The target was a stress-response A/B barrel domain-containing protein from Naegleria, and the sequence used may be just one domain of it.

Target sequence: MSKKVDHVVFFKLREVSEEKEKELMEELNALPSKIEGVQTLTFGRNITPERAKGYNYALRATFDSREIIQKYAIHPDHVKVATKLKELFEAPPICLDWEY

The site combined a helical surface, including target Ala73, Val79, Ala82 and Lys86, with the adjoining loop from Phe89 to Pro93. It offered nonpolar patches, exposed backbone and a few charges. The binder was a 126-residue nanobody, numbered sequentially along the chain like the target.

Starting design: EVQLVESGGGLVQAGDSLRLSCTASGRTELYFAMAWFRQAPGKEREFVSVITVNGRYTDYADSVRGRFSISADSAKNTVYLQMNSLKPEDTAVYYCAVPPWWNFDVRSADGPYHHWGQGTQVTVSS

Structure prediction before any mutation:
Amino acid sequence: MSKKVDHVVFFKLREVSEEKEKELMEELNALPSKIEGVQTLTFGRNITPERAKGYNYALRATFDSREIIQKYAIHPDHVKVATKLKELFEAPPICLDWEY
Amino acid sequence: EVQLVESGGGLVQAGDSLRLSCTASGRTELYFAMAWFRQAPGKEREFVSVITVNGRYTDYADSVRGRFSISADSAKNTVYLQMNSLKPEDTAVYYCAVPPWWNFDVRSADGPYHHWGQGTQVTVSS
């Protein structure tokens, strides 16, 4: 059985309207159904800011294998929402990928 | 794939200014930041400055803070490094680089940077 990948990203995002936030969450939640090899994805607002050093959102996804990391990164549906997210960056995100 | 082309290097005297440019082409939508590094003869490549493509975050090495200024023209996919009050210690080959989406330490040359330009020589005589 090939190893799966957890993909985690921490963001510092500019504050946006509740409507814009919902739109981003809906777009991100749709990615598992659009991108082969993406099993799950969650994106949420940090609820424990005291130790987060200003990081206010996080994304976690599970991929079928390490080959999916790049497929996901360059996939048109991911690039579309990532382009919206990068306009909101207040700092570089932190990204980790590990196998299990 | 992305291609990076630096320009603007040259020979100048201490106290002079230079403006470097880095123009990106190809799959530029895949990157969120662009950085400058430099390498002096016999030394390791070191971080100089970084900017997010939206222009909202910049950072500088302590050795250049207050003298160098990074900016971006997103319409041209171009990042500029304005280098003022140049010193002989600034002599180096200057490289631009972009990080990949999936792993990132913007200040480390050993880390996530996948794509580098060919470099442009800056020489500051005393």
């Amino acid at each position: 059985m090939s190893k799966k990948v957890d993909h985690v990203v921490f963001f510092k995002l500019r504050e946006v309207s509740e409507e814009k936030e919902k739109e981003l969450m809906e777009e991100l939640n749709a990615l598992p159904s659009k991108i082969e090899g993406v099993q799950t994805l969650t994106f949420g607002r940090n609820i424990t800011p005291e130790r987060a050093k200003g990081y206010n959102y996080a994304l976690r996804a599970t991929f079928d294998s390490r080959e999916i990391i790049q497929k996901y990164a360059i996939h048109p549906d991911h690039v579309k929402v990532a382009t919206k997210l990068k306009e909101l960056f207040e700092a570089p995100p932190i990204c980790l990928d590990w196998e299990y | 794939e992305v291609q990076l082309v630096e320009s603007g290097g040259g020979l100048v005297q201490a106290g002079d200014s230079l403006r470097l440019s880095c123009t990106a082409s190809g799959r530029t939508e895949l990157y969120f930041a662009m950085a400058w590094f430099r390498q002096a003869p016999g030394k390791e490549r070191e971080f100089v400055s970084v900017i997010t493509v939206n222009g909202r975050y910049t950072d500088y090495a302590d050795s250049v803070r207050g003298r160098f200024s990074i900016s971006a023209d997103s319409a041209k996919n171009t990042v500029y490094l304005q280098m003022n009050s140049l010193k002989p210690e600034d002599t180096a080959v200057y490289y631009c680089a972009v990080p990949p989406w999936w792993n990132f330490d913007v200040r480390s040359a050993d880390g996530p940077y996948h794509h580098w330009g060919q470099g442009t020589q800056v020489t500051v005589s005393s």

All structures and outcomes here reflect how a predictive model saw the interface, and none was measured in a laboratory. Each candidate was made from, and compared with, the best design so far, called the parent sequence.

## Candidate 1

The edits were glutamate 29 to arginine, arginine 56 to valine and tyrosine 57 to phenylalanine. Binder Glu29 had touched target Val79 and made a backbone hydrogen bond to Lys86. In CDR2, Arg56 had formed a salt bridge with target Glu90, and Tyr57 had rested on target Glu90, Ala91 and Pro92. The set was predicted to be severely damaging and was dropped. No reliable binding arrangement emerged, so the lost salt bridge was only one possible cause.

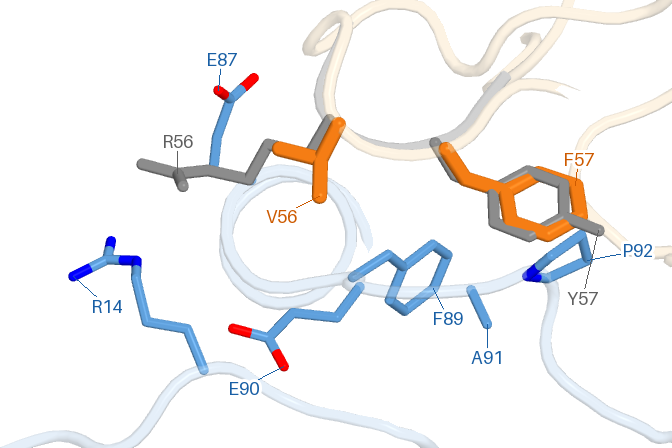
Tyrosine 57 to phenylalanine and arginine 56 to valine near target Arg14, Glu90 and Pro92, with old side chains gray, new ones orange and target residues blue. In every panel, a dashed line is a polar contact in that particular model; the text goes by what most predictions agree on, which may be fewer bonds.

## Candidate 2

This candidate changed threonine 52 to leucine and tyrosine 57 to tryptophan, both in CDR2. Thr52 had made no lasting contact, while Tyr57 had lain along the target loop. The pair was predicted to be advantageous and entered the parent sequence. Leu52 reached target Phe89, Ala91 and Pro92, and Trp57 kept the tyrosine's partners, although binder Phe32 lost Pro92. Together, the larger side chains probably covered the nonpolar loop better.

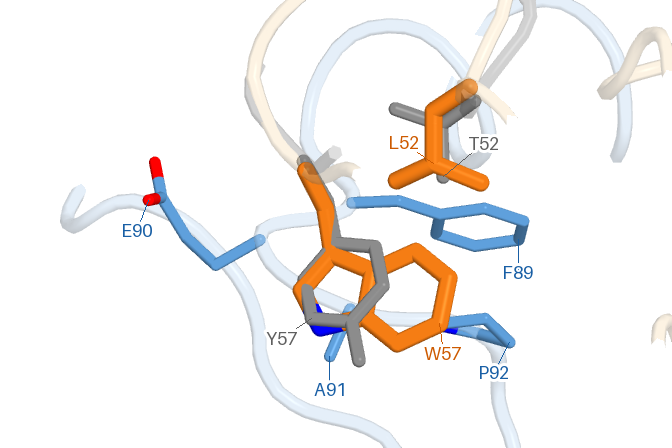
Threonine 52 to leucine and tyrosine 57 to tryptophan beside target Phe89, Glu90, Ala91 and Pro92.

## Candidate 3

In CDR3, tryptophan 101 to phenylalanine came with tyrosine 113 to aspartate. Trp101 had leaned on target Ala73, His78 and Ala82, and Tyr113 had no regular partner. These edits were expected to help, and both were carried forward. Phe101 kept those contacts and added target Val79, while Asp113 stayed off the interface. The smaller ring may have fitted the helical surface better, though its effect was not isolated.

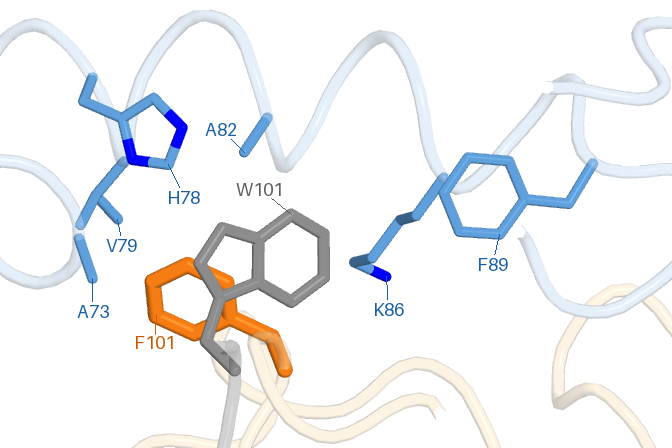
Tryptophan 101 to phenylalanine among target Ala73, His78, Val79 and Ala82.

## Candidate 4

Next came asparagine 54 to tryptophan and phenylalanine 101 to serine. Asn54, in CDR2, had hydrogen-bonded to the target backbone at Lys86, Glu87 and Phe89, and Phe101 had covered the helical patch. The edits were expected to hurt badly and were discarded. The binder could not be placed with confidence, plausibly because a polar anchor and a nonpolar one disappeared together.

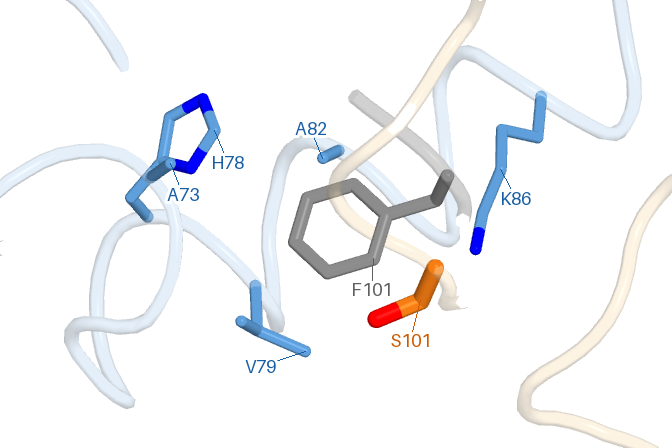
Phenylalanine 101 to serine near target Ala73, His78, Val79 and Ala82.

## Candidate 5

Here leucine 52 to tryptophan accompanied phenylalanine 101 to isoleucine. Leu52 had sat against target Phe89, Ala91 and Pro92, and Phe101 against the helical patch. The prediction was strongly damaging, so the parent sequence stood. Trp52 traded target Ala91 for Pro93, and Ile101 only grazed Ala73. Binder Phe32 lost target Phe89 and binder Val106 lost Pro92, suggesting that the bulky tryptophan crowded its neighbors.

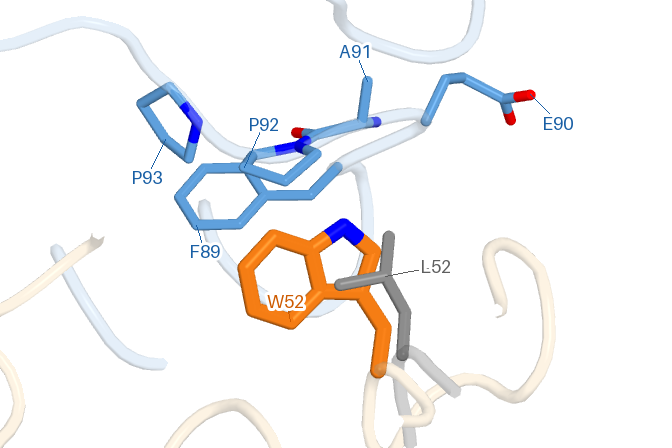
Leucine 52 to tryptophan beside target Phe89, Ala91, Pro92 and Pro93.

## Candidate 6

The edits were tryptophan 57 to tyrosine and phenylalanine 101 to tryptophan. Trp57 had touched target Ala91 and Pro92, and Phe101 the patch around Val79. Restoring these starting residues was expected to hurt, and neither was kept. Tyr57 held the same partners, Trp101 exchanged target Val79 for Lys86, and binder Val106 lost Pro92. Ring size apparently mattered at one or both positions.

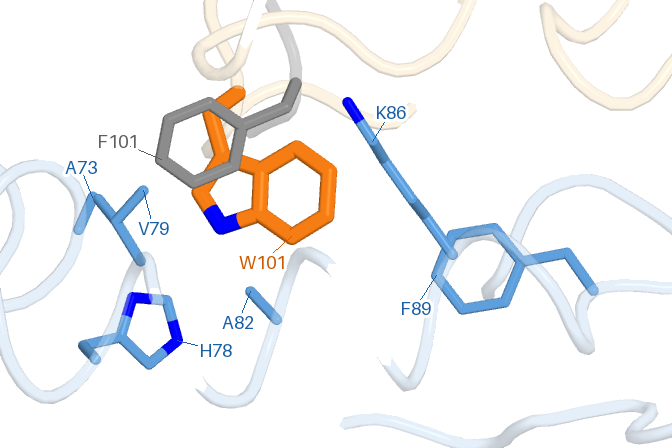
Phenylalanine 101 to tryptophan near target Ala73, Val79, Ala82 and Lys86.

## Candidate 7

This candidate paired valine 53 to glutamate with asparagine 54 to tryptophan. Val53 had no persistent contact, whereas Asn54 had bonded to the target backbone. The pair was predicted to be highly damaging and was set aside. It yielded no dependable model of the complex. Tryptophan probably could not replace the compact amide, and the new charge may have been repelled by target Glu87 or Glu90.

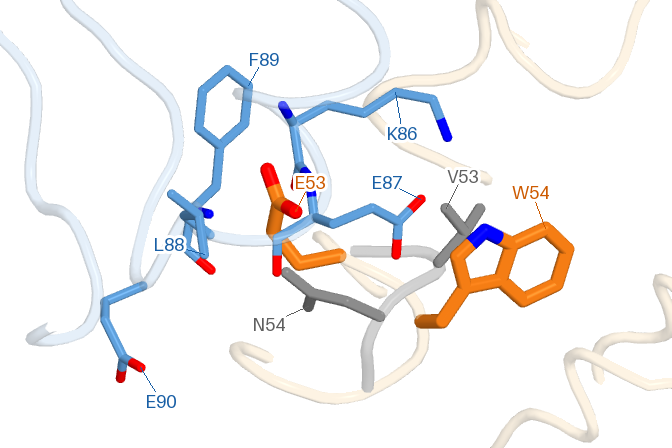
Valine 53 to glutamate and asparagine 54 to tryptophan, laid onto the earlier design's pose near target Lys86, Glu87, Phe89 and Glu90.

## Candidate 8

Arginine 56 to asparagine was combined with phenylalanine 101 to glutamate. Arg56 had paired with target Glu90 while lying near the like-charged Arg14, and Phe101 had covered the helical patch. Predicted to be damaging, the edits went no further. Asn56 hydrogen-bonded to the backbone of target Phe89, and Glu101 only brushed Ala73 and Val79. The new bond presumably could not offset losing the salt bridge and the ring.

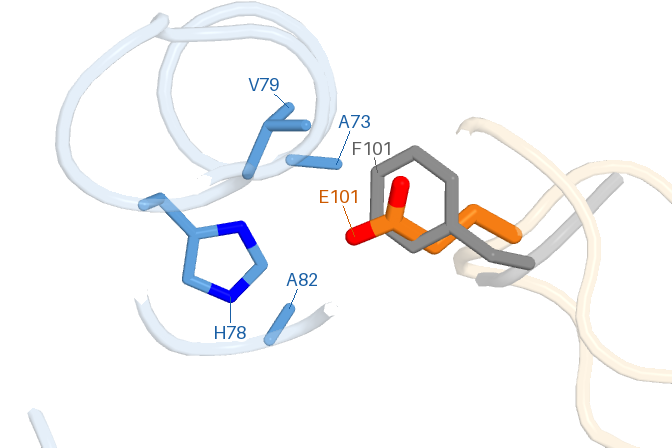
Phenylalanine 101 to glutamate near target Ala73, His78, Val79 and Ala82.

## Candidate 9

The edits were glutamate 29 to valine in CDR1 and phenylalanine 104 to asparagine in CDR3. Glu29 had skimmed target Thr83 and Lys86, and Phe104 had rested on target Pro93 and Cys95. They were expected to hurt and were not retained. Val29 found no partner, and Asn104 touched target Cys95 and bonded to its backbone but left Pro93. Binder Phe32 gained Pro93, while Phe101 lost Val79. An aromatic ring may have suited this strand edge better than an amide.

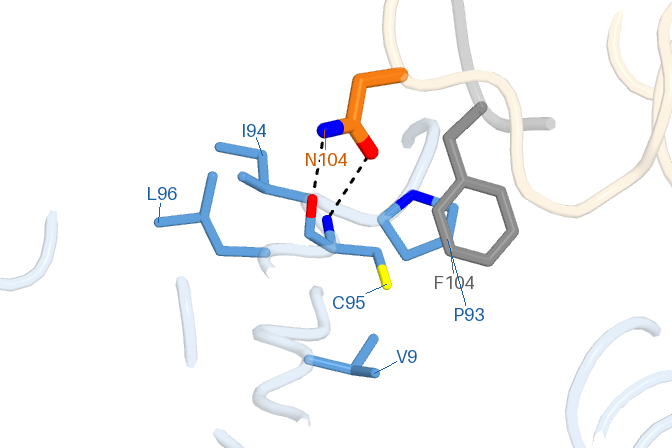
Phenylalanine 104 to asparagine beside target Val9, Pro93 and Cys95.

## Candidate 10

CDR3 received proline 99 to isoleucine, asparagine 103 to serine and arginine 107 to tyrosine. None of the old residues had touched the target consistently. The set was predicted to be advantageous and became part of the parent sequence. The new residues also stayed off the target, but binder Glu29 gained Val79, and Val53 and Phe101 gained Lys86. Phe101 gave up target Ala73, His78 and Val79. The contacts did not explain the gain, which may have come from a reshaped CDR3.

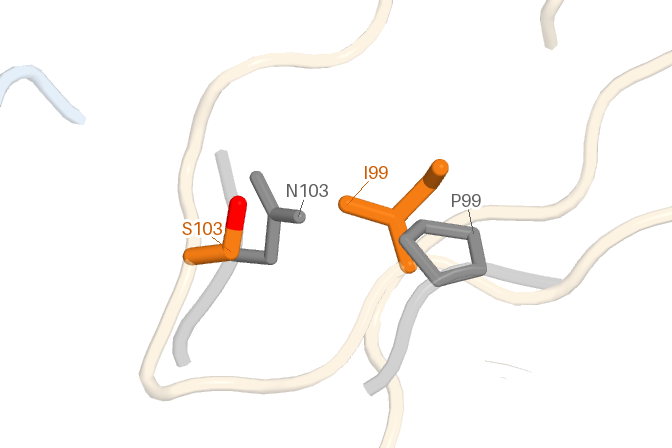
Proline 99 to isoleucine and asparagine 103 to serine, with no target residue close enough to draw.

## Candidate 11

This candidate carried asparagine 54 to valine, arginine 56 to glutamine and phenylalanine 104 to valine. Asn54 had bonded to the backbone of target Lys86 and Phe89, Arg56 had paired with Glu90, and Phe104 had touched Pro93 and Cys95. The combination was expected to hurt greatly and was dropped. Val54 merely leaned on target Glu87, Gln56 had no partner, and Val104 kept only Cys95. Binder Glu29 and Val53 also lost contact. Stripping CDR2 of its polar anchors was a likely contributor.

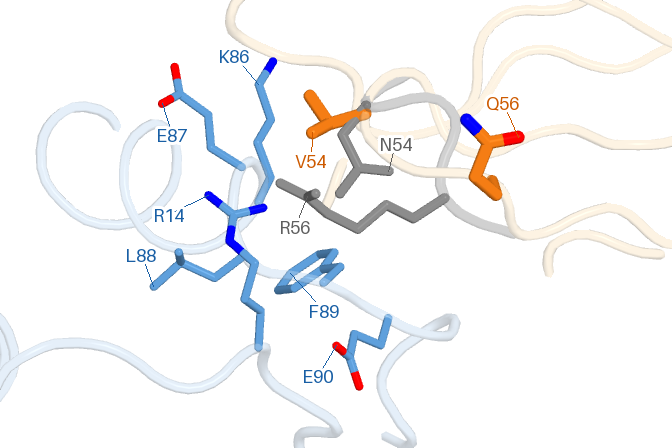
Asparagine 54 to valine and arginine 56 to glutamine near target Arg14, Lys86, Glu87, Phe89 and Glu90.

## Candidate 12

Phenylalanine 32 to leucine, in CDR1, came with leucine 52 to tyrosine. Both old residues had touched target Phe89 and Pro92, with Phe32 also reaching Lys86 and Pro93, and Leu52 reaching Ala91. The pair was predicted to be very damaging and was discarded. Leu32 kept only target Phe89, while Tyr52 retained the leucine's partners. Binder Phe101 regained Val79, but Glu29, Val53 and Val106 lost contacts. As in candidate 5, a ring at 52 may have displaced its neighbors.

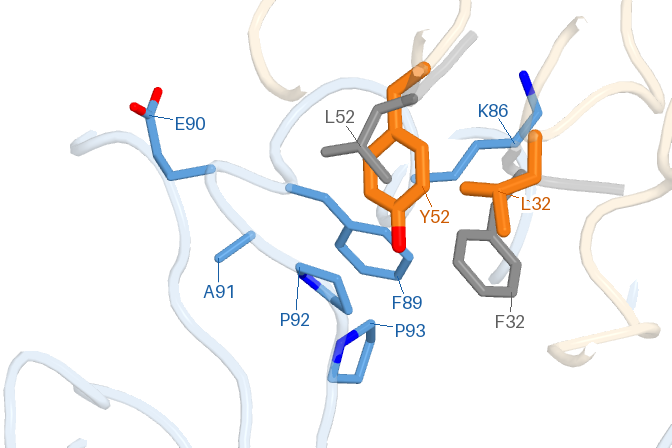
Phenylalanine 32 to leucine and leucine 52 to tyrosine beside target Lys86, Phe89, Pro92 and Pro93.

## Candidate 13

CDR2 received asparagine 54 to valine, arginine 56 to glutamate and tryptophan 57 to tyrosine. The old residues had supplied, respectively, backbone hydrogen bonds, the salt bridge and cover for target Glu90 to Pro92. A large, damaging effect was predicted, and the parent sequence remained. Val54 touched target Glu87, Glu56 had no lasting partner, and Tyr57 kept the tryptophan's contacts. Binder Phe104 gained target Phe89 and Glu29 moved from Val79 to Lys86, but this evidently did not replace the polar anchors.

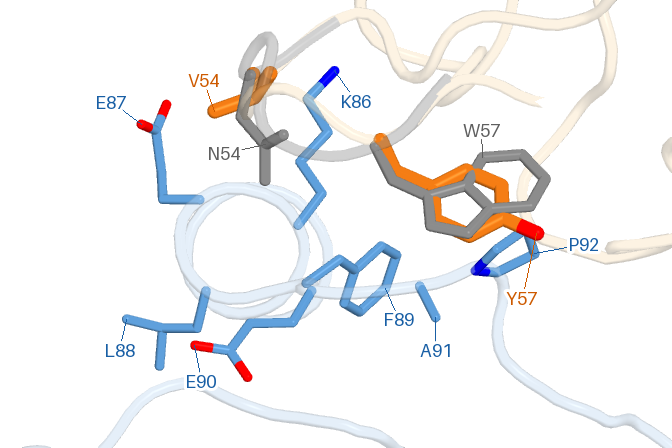
Asparagine 54 to valine and tryptophan 57 to tyrosine along target Lys86 to Pro92.

## Candidate 14

The edits were leucine 30 to glycine and phenylalanine 104 to glutamate. Leu30, in CDR1, had touched target Val79, and Phe104 had lain on Pro93 and Cys95. These edits were expected to hurt and were left behind. Neither new residue held a contact, and binder Glu29 exchanged Val79 for a backbone hydrogen bond to target Thr83. Reduced nonpolar cover was the probable cost.

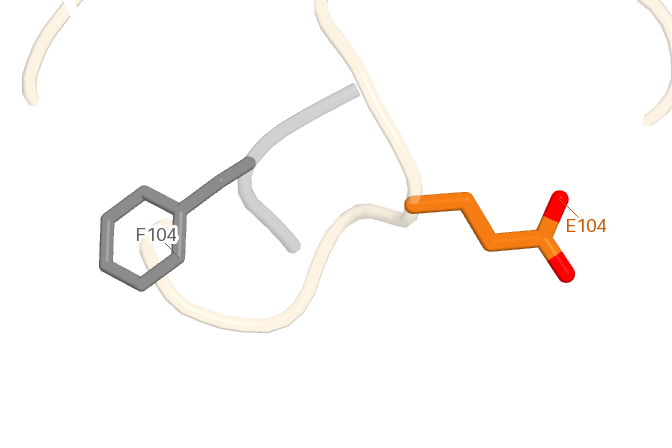
Phenylalanine 104 to glutamate, with the old binder laid onto the new pose and no target residue close enough to draw.

## Candidate 15

Tryptophan 57 to tyrosine and phenylalanine 101 to tryptophan were joined by serine 108 to aspartate. Trp57 had spanned target Glu90 to Pro92, Phe101 had touched Ala82 and Lys86, and Ser108 had no partner. The set was predicted to be damaging and was not adopted. Tyr57 lost target Glu90, while the other edited positions showed unchanged contacts. The agreement with candidate 6 pointed to one or both ring swaps.

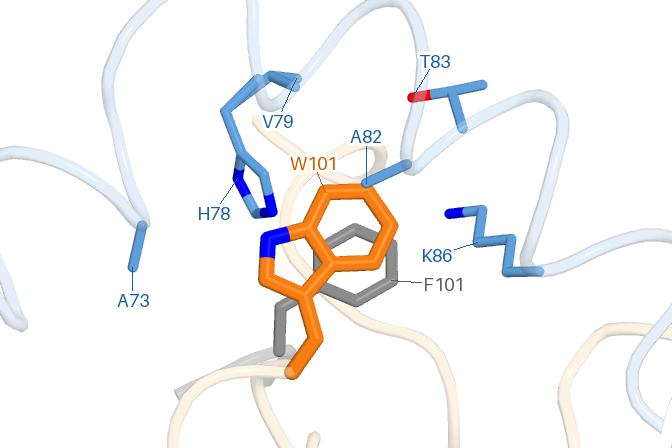
Phenylalanine 101 to tryptophan near target Val79, Ala82 and Lys86.

## Candidate 16

This candidate combined phenylalanine 32 to serine, valine 53 to threonine and serine 108 to aspartate. Phe32 had touched target Lys86, Phe89, Pro92 and Pro93, Val53 had touched Lys86, and Ser108 had been free. The edits were predicted to be tolerated, with no clear gain, so the parent sequence stayed. Ser32 kept target Lys86 and Phe89, Thr53 grazed Lys86, and Asp108 stayed free. Binder Glu29 lost Val79, while Phe101 moved from Lys86 to His78 and Val79, perhaps compensating. The ring at 32 seemed dispensable here.

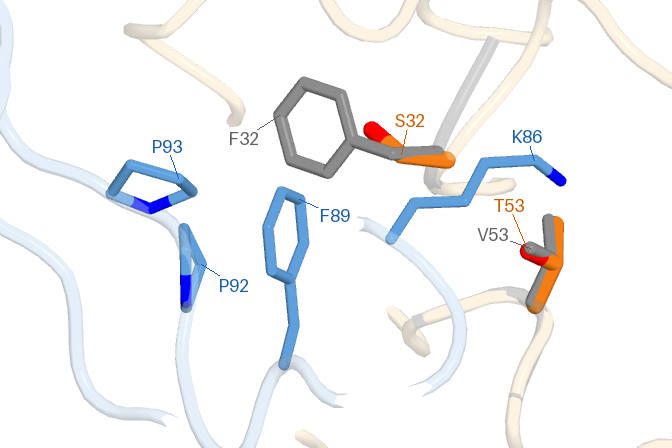
Phenylalanine 32 to serine and valine 53 to threonine near target Lys86, Phe89, Pro92 and Pro93.

## Candidate 17

The edits were glutamate 29 to aspartate, phenylalanine 32 to tyrosine and phenylalanine 101 to leucine. Glu29 had touched target Val79, Phe32 had bridged Lys86 and the loop, and Phe101 had met Ala82 and Lys86. They were expected neither to help nor to hurt and were not kept. Asp29 made a backbone hydrogen bond to target Lys86, which binder Val53 no longer touched. Tyr32 and Leu101 preserved their predecessors' contacts, which probably explained the even result.

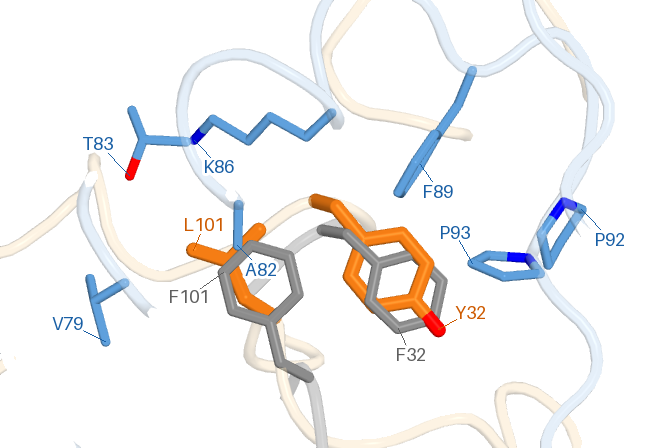
Phenylalanine 32 to tyrosine and phenylalanine 101 to leucine near target Ala82, Lys86, Phe89 and Pro92.

## Candidate 18

Here phenylalanine 32 to tryptophan came with phenylalanine 101 to proline and phenylalanine 104 to valine. The old rings had covered target Lys86 and the loop, Ala82 and Lys86, and Pro93 and Cys95, respectively. The set was expected to hurt severely and was dropped. Trp32 lost target Pro93, Val104 lost Cys95, and Pro101 left Ala82, instead touching Val79 and making a backbone hydrogen bond to Lys86. Poorer packing or a distorted CDR3 could have been responsible.

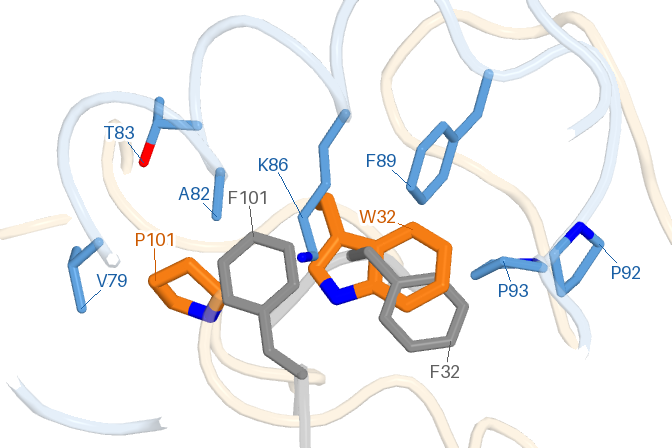
Phenylalanine 32 to tryptophan and phenylalanine 101 to proline near target Val79, Ala82, Lys86 and Pro93.

## Candidate 19

Valine 53 to threonine was paired with glycine 111 to serine. Val53 had rested on target Lys86, and Gly111, in CDR3, had no regular contact. The pair was predicted to be tolerated and left the parent sequence in place. Thr53 only brushed the lysine and Ser111 stayed off the target, suggesting that a similarly shaped residue sufficed at 53.

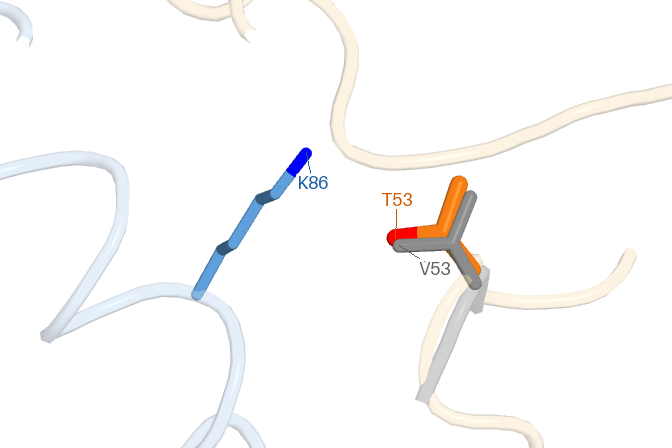
Valine 53 to threonine beside target Lys86.

## The resulting design

Candidate 10 was the best overall, with a confidently modelled interface and a large predicted advantage over the start. It carried Leu52, Trp57, Ile99, Phe101, Ser103, Tyr107 and Asp113.

Final sequence: EVQLVESGGGLVQAGDSLRLSCTASGRTELYFAMAWFRQAPGKEREFVSVILVNGRWTDYADSVRGRFSISADSAKNTVYLQMNSLKPEDTAVYYCAVIPFWSFDVYSADGPDHHWGQGTQVTVSS

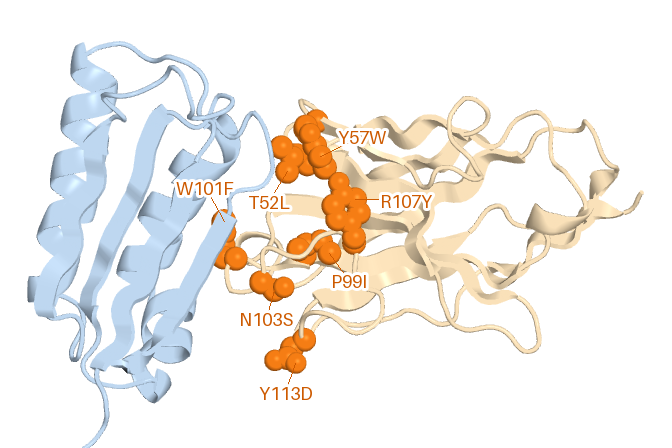
The whole final complex, with the target pale blue, the binder pale orange and side chains that differ from the start as orange spheres.

The predictions favored nonpolar cover of the target loop from Phe89 to Pro93, held by polar anchors in CDR2. On the binder, that meant a medium aliphatic Leu52, a broad Trp57, an Asn54 amide facing the target backbone, and a positive Arg56 paired with target Glu90. In CDR3 they favored Phe104 on target Pro93 and Cys95, and phenylalanine, or possibly leucine, at 101 against target Ala82 and Lys86. Binder Tyr31, Trp102 and Val106 also contacted the target but were never varied.

Some latitude was predicted at binder position 32, with tyrosine or serine, and at 53, with threonine. The changes to avoid appeared to be aromatic rings at 52, smaller rings at 57, any tested replacement of Asn54, Arg56 or Phe104, and polar, beta-branched, proline or tryptophan residues at 101. Because every candidate combined edits, these preferences remained inferences from recurring patterns.